Mutating a nanobody against deoxynogalonate monooxygenase

The target was bacterial deoxynogalonate monooxygenase: MPGFEELDPKVTLADQFKTEEGPVVLVNLFTVDANEEDALVKAWSHDAAFMKTQPGYISTQLHKGIAGSSTFVNYAVWKDVESFRNAFTHPEFQHRIAQYPRTAIAKPHLFKKLAVDDHCVA

The starting nanobody was: QVQLVETGGGLVQAGGSLRLSCVASGGTLDDYVFGWFRQAPGKERDFVAGINWSNGNTYYQDSVKGRFTISRDNAKNTVYLQMNSLKPEDTAVYYCKAKNPLKDRGDDDYEVWGRGTLVTVSS

Here is the predicted structure of the unmutated complex.
């Protein structure tokens, strides 16, 4: 299973799970040793197959760091915090994450899209 | 540290019922999700049913929906699995697991397994 680290130690994932907002974006940053990159992608694929069946799932995209970086970002859209919390805390999901390679570290965090005039829409 | 003990396994004829119990001791349960998993010989442990201790939300594998019911008793620190309409395919060792979804293996109490209880369903 991966190590978990907080992206923001002042506002933890547990703190975010106490809110009710939607839609939300999960950003999950992974690091892993170079020799375990393929194992990470395989474990992620197994998790993604489960997550896409969960209520409130909208979309996901795994990104890899360029220039030989052993980093990944999963960008996923969920209907709301409740839907993601229910999927994340699901006992089957929590069992599946045991397949992640030993050197994997995950930093999951929830965001909302911002509208910034002239640049992007929510 | 939380410890788990399963009871209630045994031999039963197809169509019969059993109730499994998972008694938790040695800590607070509010941060845990509980799961029943089963392992038939030569196979991996498969998810059966689960419950979130704090909010009572329940989860079922499709093959057991309508036949199995998971529940909890807060006063007894116990998770139950009521298994009805049992089939020979349900024969397995059943394990209770507790996991804190917000902890990892760097924490002593992130995950706990029971020793398992054998369920045999004869045809």
């Amino acid at each position: 299973m991966p190590g978990f680290e907080e992206l923001d130690p002042k506002v933890t994932l547990a703190d975010q799970f106490k809110t009710e907002e939607g839609p939300v974006v999960l950003v999950n940053l992974f690091t892993v040793d170079a020799n375990e990159e393929d194992a990470l992608v395989k474990a992620w694929s197994h998790d993604a197959a489960f997550m896409k069946t969960q209520p409130g799932y909208i979309s996901t995209q795994l990104h890899k760091g360029i220039a030989g970086s052993s980093t990944f970002v999963n960008y996923a859209v969920w209907k709301d915090v409740e839907s993601f919390r229910n999927a994340f805390t699901h006992p089957e999901f929590q069992h599946r994450i045991a397949q992640y390679p030993r050197t994997a570290i995950a930093k999951p965090h929830l965001f909302k899209k911002l509208a910034v005039d002239d640049h992007c829409v929510a | 540290q939380v410890q788990l003990v399963e009871t209630g396994g045994g031999l039963v004829q197809a169509g019969g019922s059993l109730r499994l119990s998972c008694v938790a001791s040695g800590g607070t349960l509010d941060d845990y999700v509980f799961g029943w998993f089963r392992q038939a010989p030569g196979k991996e442990r498969d998810f059966v049913a689960g419950i979130n201790w704090s909010n009572g939300n329940t989860y079922y594998q499709d093959s057991v929906k309508g036949r199995f019911t998971i529940s909890r008793d807060n006063a007894k620190n116990t998770v139950y699995l009521q298994m009805n309409s049992l089939k020979p395919e349900d024969t397995a060792v059943y394990y209770c697991k507790a996991k804190n979804p917000l902890k990892d293996r760097g924490d002593d109490d992130y995950e706990v397994w029971g020793r398992g209880t054998l369920v045999t369903v004869s045809s």

Structures and outcomes alike were computed rather than measured, with each effect judged by comparing predicted interfaces.

The first mutant, D104E in CDR3, was predicted to weaken binding. The binder's Asp104 had rested against target Gly3 and hydrogen-bonded to the backbone of target Phe4. Glutamate kept both interactions and added packing against Phe4, so the contacts did not explain the loss.

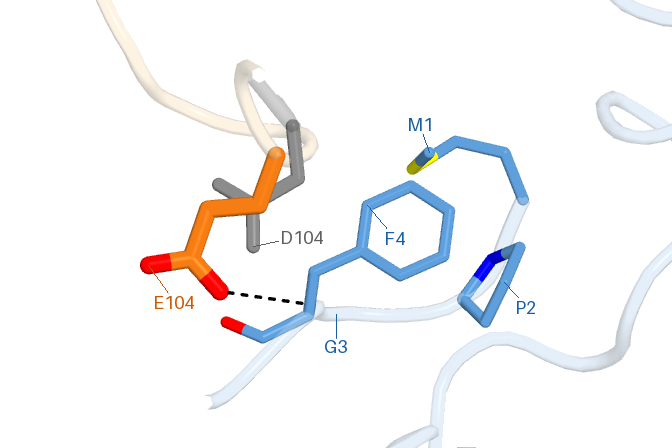
D104E, with the old side chain in gray, the new one in orange and target Met1 through Phe4 in blue. Each close-up shows one of several predicted models, with close polar atoms joined by dashes; the text counts only contacts that most of the models share.

F34V with K99A also ranked worse than the starting design. Binder position 34 only grazed target Pro91 with either side chain. In CDR3, Lys99 had lain against target Met1 and Gln94 and hydrogen-bonded to the latter, whereas alanine scarcely reached Gln94. Shortening the lysine seemed the likelier cause, although the mutations were not separated.

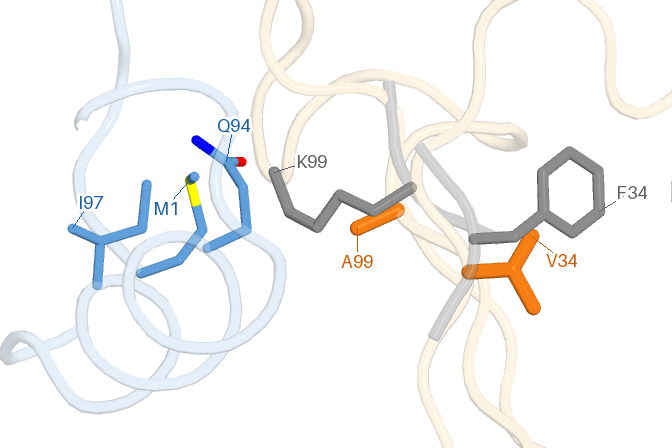
K99A and F34V, with target Met1, Gln94 and Ile97.

R105L with Y110F came out behind in the prediction. Leucine traded the hydrogen bond from binder Arg105 to the backbone of target Arg102 for packing against target Phe4, while either ring at 110 met target Met1. Among other changes, the binder's Asp104 lost its backbone hydrogen bond. Removing the like-charge pairing of the two arginines apparently did not compensate.

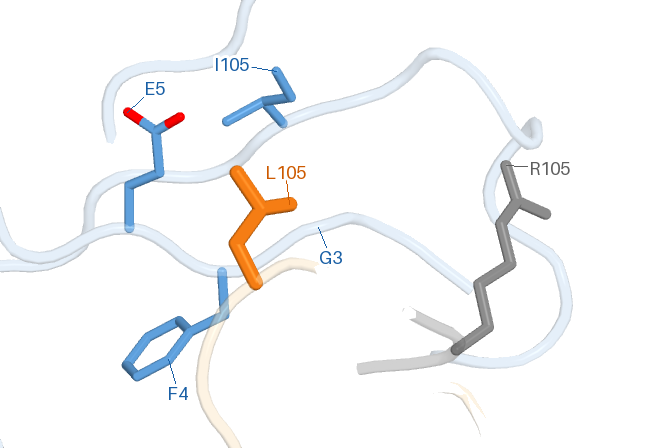
R105L near target Gly3, Phe4 and Glu5, with the old binder laid onto the new pose.

For K99P with D104A, predicted affinity was far lower. No reliable pose emerged, so the new contacts could not be read. The pair removed the side chains that had hydrogen-bonded to target Gln94 and Phe4, and proline may also have constrained the CDR3 backbone.

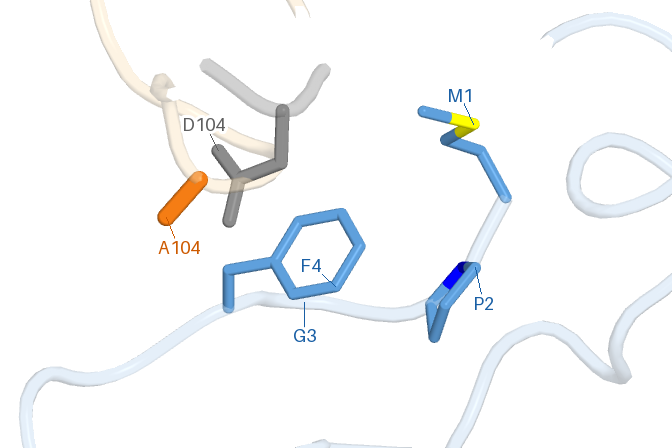
D104A, with target Met1 through Phe4.

R105Y alone ranked worse. Like leucine, tyrosine settled against target Phe4 and gave up the bond to the backbone of target Arg102, and again the binder's Asp104 lost its bond to Phe4. The repetition suggested that a hydrophobic or aromatic group at 105 disturbed its neighbour's hold on the target.

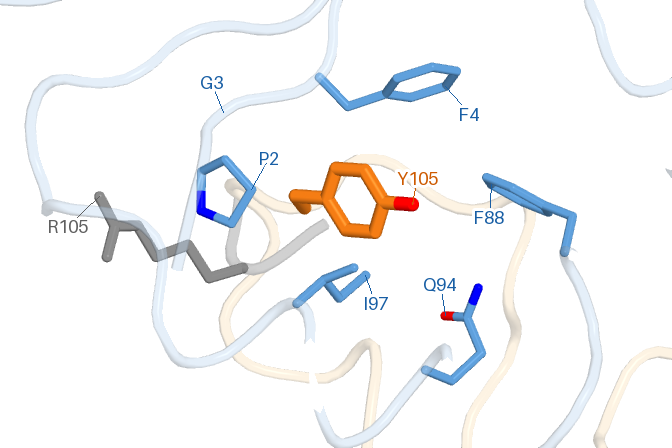
R105Y with target Phe4, Phe88 and Gln94, the old binder superimposed on the new pose.

With D104R, the modelled interface deteriorated sharply. A long cation replaced the short acid that had bonded to the backbone of target Phe4, and the binder could no longer be placed with confidence. A carboxylate readily accepts hydrogen bonds from backbone amides and arginine's side chain does not, which may have been the difficulty.

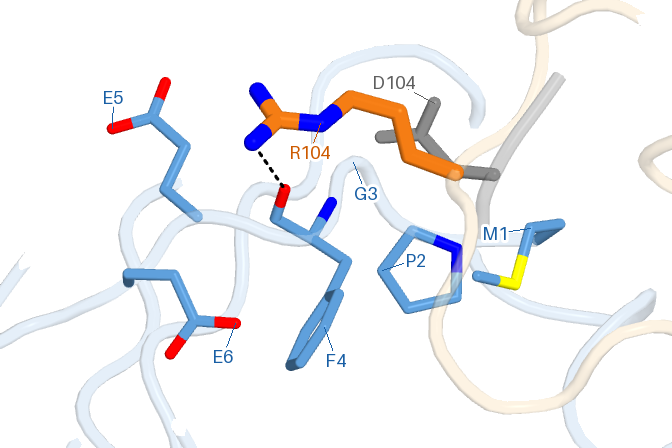
D104R, with target Met1 through Glu6.

K99F with D104S fell far behind the starting design in the prediction. Both polar side chains that had held target Gln94 and Phe4 were replaced. With no trustworthy pose, it was unclear whether the bulky ring, the shorter serine or both were responsible.

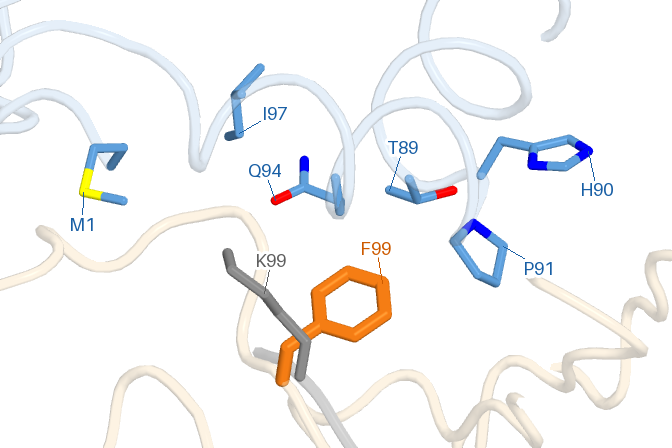
K99F, with target Met1, Pro91, Gln94 and Ile97.

N57Q, in CDR2, was predicted to strengthen binding and became the incumbent. Both amides only brushed target Asn86, but the binder's nearby Tyr59 gained hydrogen bonds to target Thr89 and the backbone of Asn86. The benefit was therefore probably indirect, through a small adjustment in how CDR2 met that helix.

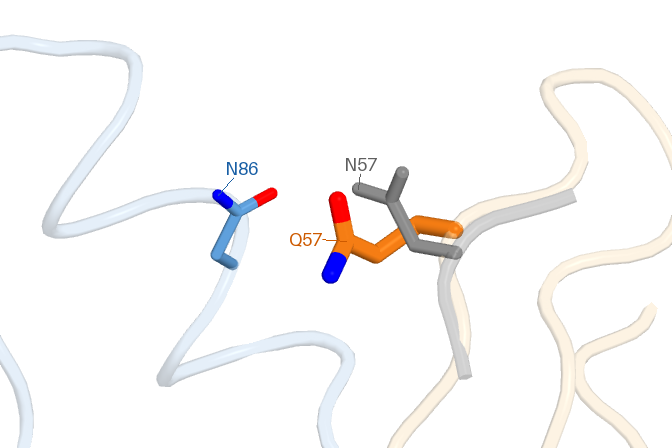
N57Q beside target Asn86.

Adding V33W in CDR1 lowered predicted affinity. Valine had nestled against target Thr89 and Pro91, whereas tryptophan lay against Gln94. The binder's Asn52 gained hydrogen bonds to Thr89, but in its framework Phe47 left target His90 and Pro91 for His95, and Phe37 lost His95. The large ring seemed to reseat the binder to no advantage.

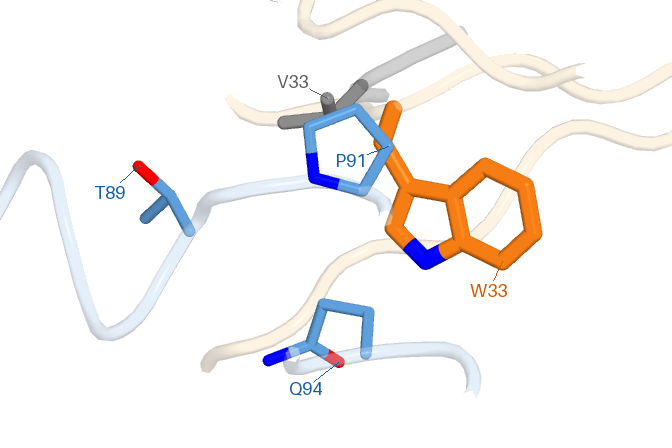
V33W, with target Thr89, Pro91 and Gln94.

N52T with L102F improved the modelled interface, and both were carried forward. Binder position 52 made only glancing contact with target Thr89 before and after. In CDR3, Leu102 had touched target Leu13 and Ala14; phenylalanine kept these and added Phe4, Phe17 and Phe88. An aromatic ring fitting this phenylalanine-rich patch was the natural explanation, though no mutant isolated it.

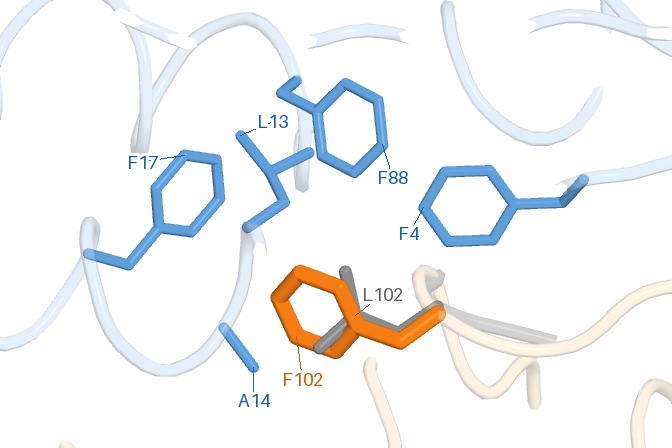
L102F among target Phe4, Leu13, Ala14, Phe17 and Phe88.

Q57T left predicted affinity essentially unchanged, and the incumbent stayed. The binder's Gln57 had by now come to rest against target Asn86, which threonine hardly reached. That packing evidently counted for little in this setting.

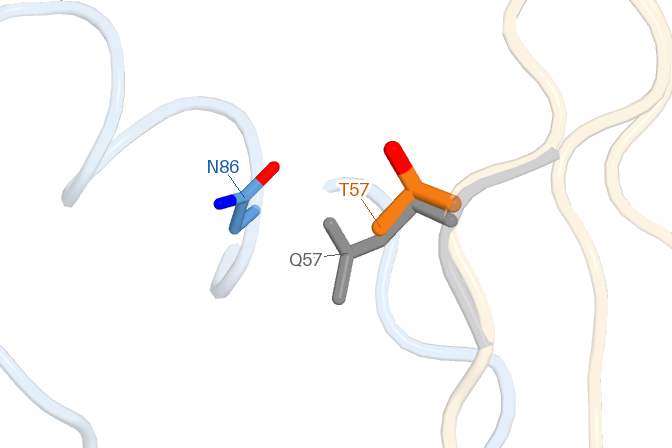
Q57T beside target Asn86.

G50S with D104K ranked far worse and yielded no dependable pose. The binder's Gly50 had just skimmed target Pro91, while its Asp104 had held target Gly3 and Phe4. The result echoed D104R and suggested again that a cation at 104 was poorly tolerated, although serine might have contributed.

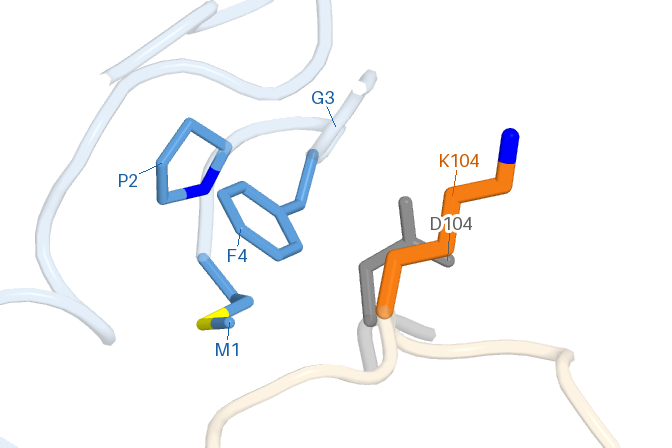
D104K, with target Met1 through Phe4.

Y59T with G106R came out ahead in the prediction and became the incumbent. Threonine gave up tyrosine's hydrogen bonds to target Asn86 and Thr89 and its contact with His90, but stayed against Pro91 and both touched and hydrogen-bonded to Glu92. In CDR3, where Gly106 had made no steady contact, arginine formed a salt bridge with target Glu5.

The pose also shifted. The binder's Thr52 bonded to the backbone of target Thr89, its Val33 reached target Gln94, and its Phe47 moved from target His90 and Pro91 to His95, which binder Phe37 left. Each mutation supplied a partner for a target glutamate, so either or both could have produced the gain.

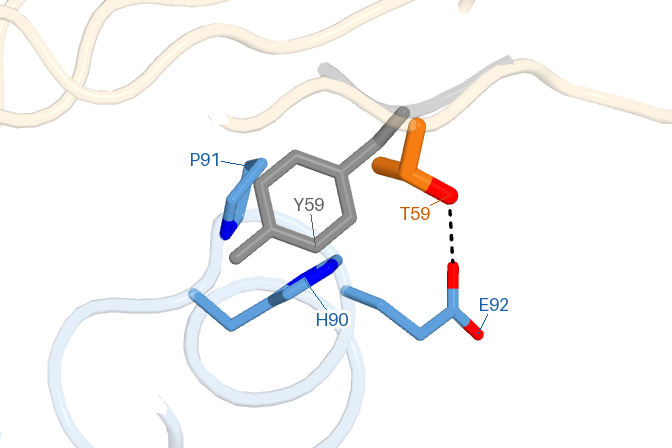
Y59T near target His90, Pro91 and Glu92, with the old binder laid onto the new pose.

G50N with T59V was predicted to weaken binding greatly. Valine, similar in shape to threonine, still lay against target Pro91 and Glu92 but had no hydroxyl to bond to the glutamate. Asparagine pressed against Pro91, which glycine had barely met. Elsewhere, binder Val33 lost target Gln94, and binder Gln57 lost a backbone hydrogen bond to target Asn86. The missing hydroxyl and crowding at 50 were both plausible causes.

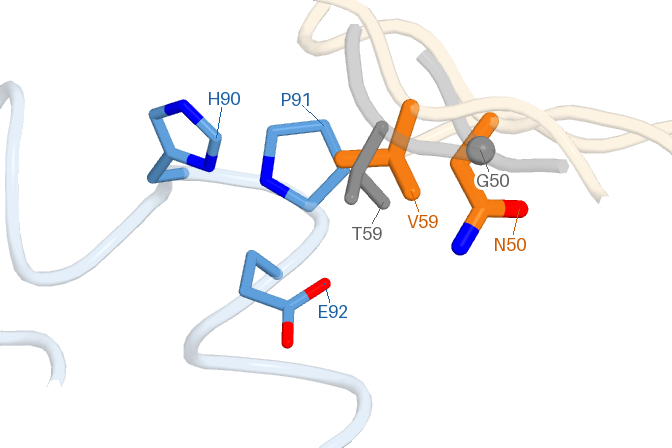
T59V and G50N, with target His90, Pro91 and Glu92.

Predicted affinity was lower for T52N with D104V. Asparagine kept the bond to the backbone of target Thr89 and added one to its side chain. Valine remained against target Phe4 without aspartate's hydrogen bond, and binder Gln57 again lost its bond to target Asn86. Those losses presumably outweighed the gain.

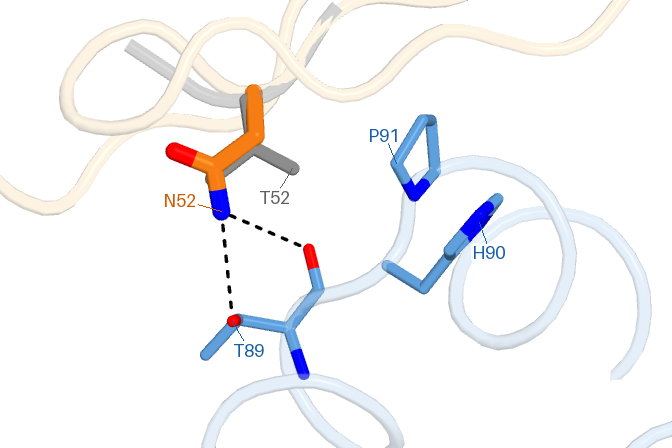
T52N, with target Thr89, His90 and Pro91.

K103A with D104Q ranked worse than the incumbent. Binder position 103 was at the fringe of target Phe4 either way. Glutamine lost aspartate's bond to the Phe4 backbone and only grazed target Phe4, Glu5 and Glu6. The salt bridge from binder Arg106 disappeared too, as did bonds to the backbones of target Asn86 and Gln94, suggesting a loosening that spread beyond the mutated sites.

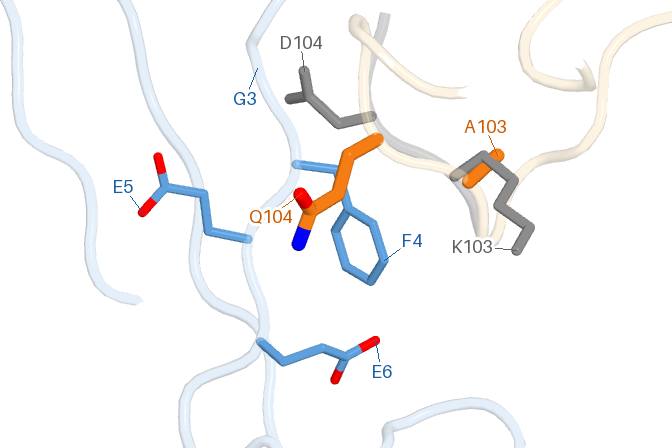
D104Q and K103A, with target Gly3 through Glu6.

The best design thus carried N52T, N57Q, Y59T, L102F and G106R. It ranked far better than the start, and its interface was predicted with confidence. Its sequence was: QVQLVETGGGLVQAGGSLRLSCVASGGTLDDYVFGWFRQAPGKERDFVAGITWSNGQTTYQDSVKGRFTISRDNAKNTVYLQMNSLKPEDTAVYYCKAKNPFKDRRDDDYEVWGRGTLVTVSS

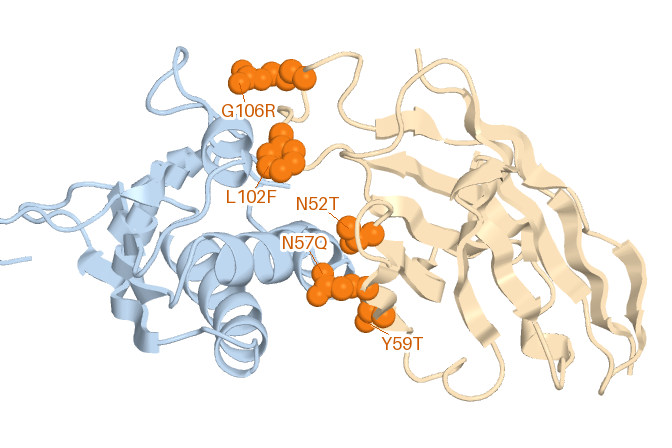
The whole final complex, with the target in pale blue, the binder in pale orange and the side chains that differ from the start as orange spheres.

The predictions favored a CDR3 that met the target's N-terminal loop largely with charged side chains. In the best design, binder Asp104 bonded to the backbone of target Phe4, Arg105 to the backbones of target Met1, Pro2 and Arg102, and Arg106 paired with target Glu5. Binder Lys99 bonded to target Gln94 and, with binder Tyr110, lay against target Met1. Beside these, the predictions favored hydrophobic packing, with binder Pro101 against target Phe88 and an aromatic ring at 102 against target Ala14, Phe17 and Phe88.

Along the target's stretch from Asn86 to His95, they favored mostly compact binder residues: valine at 33, glycine at 50, and threonines at 52 and 59 bonding to target Thr89 and Glu92. Binder Asn55 and Gln57 engaged target Asn86, though threonine did about as well at 57 when tried, and framework Phe47 covered target His95.

The predictions disfavored tryptophan at 33, leucine or tyrosine at 105, and every mutant that replaced Asp104, with a large drop whenever its charge was reversed. Mutants that replaced Lys99, enlarged Gly50 or removed the hydroxyl of Thr59 also fell behind, although those changes, like leucine at 105, were seen only in pairs.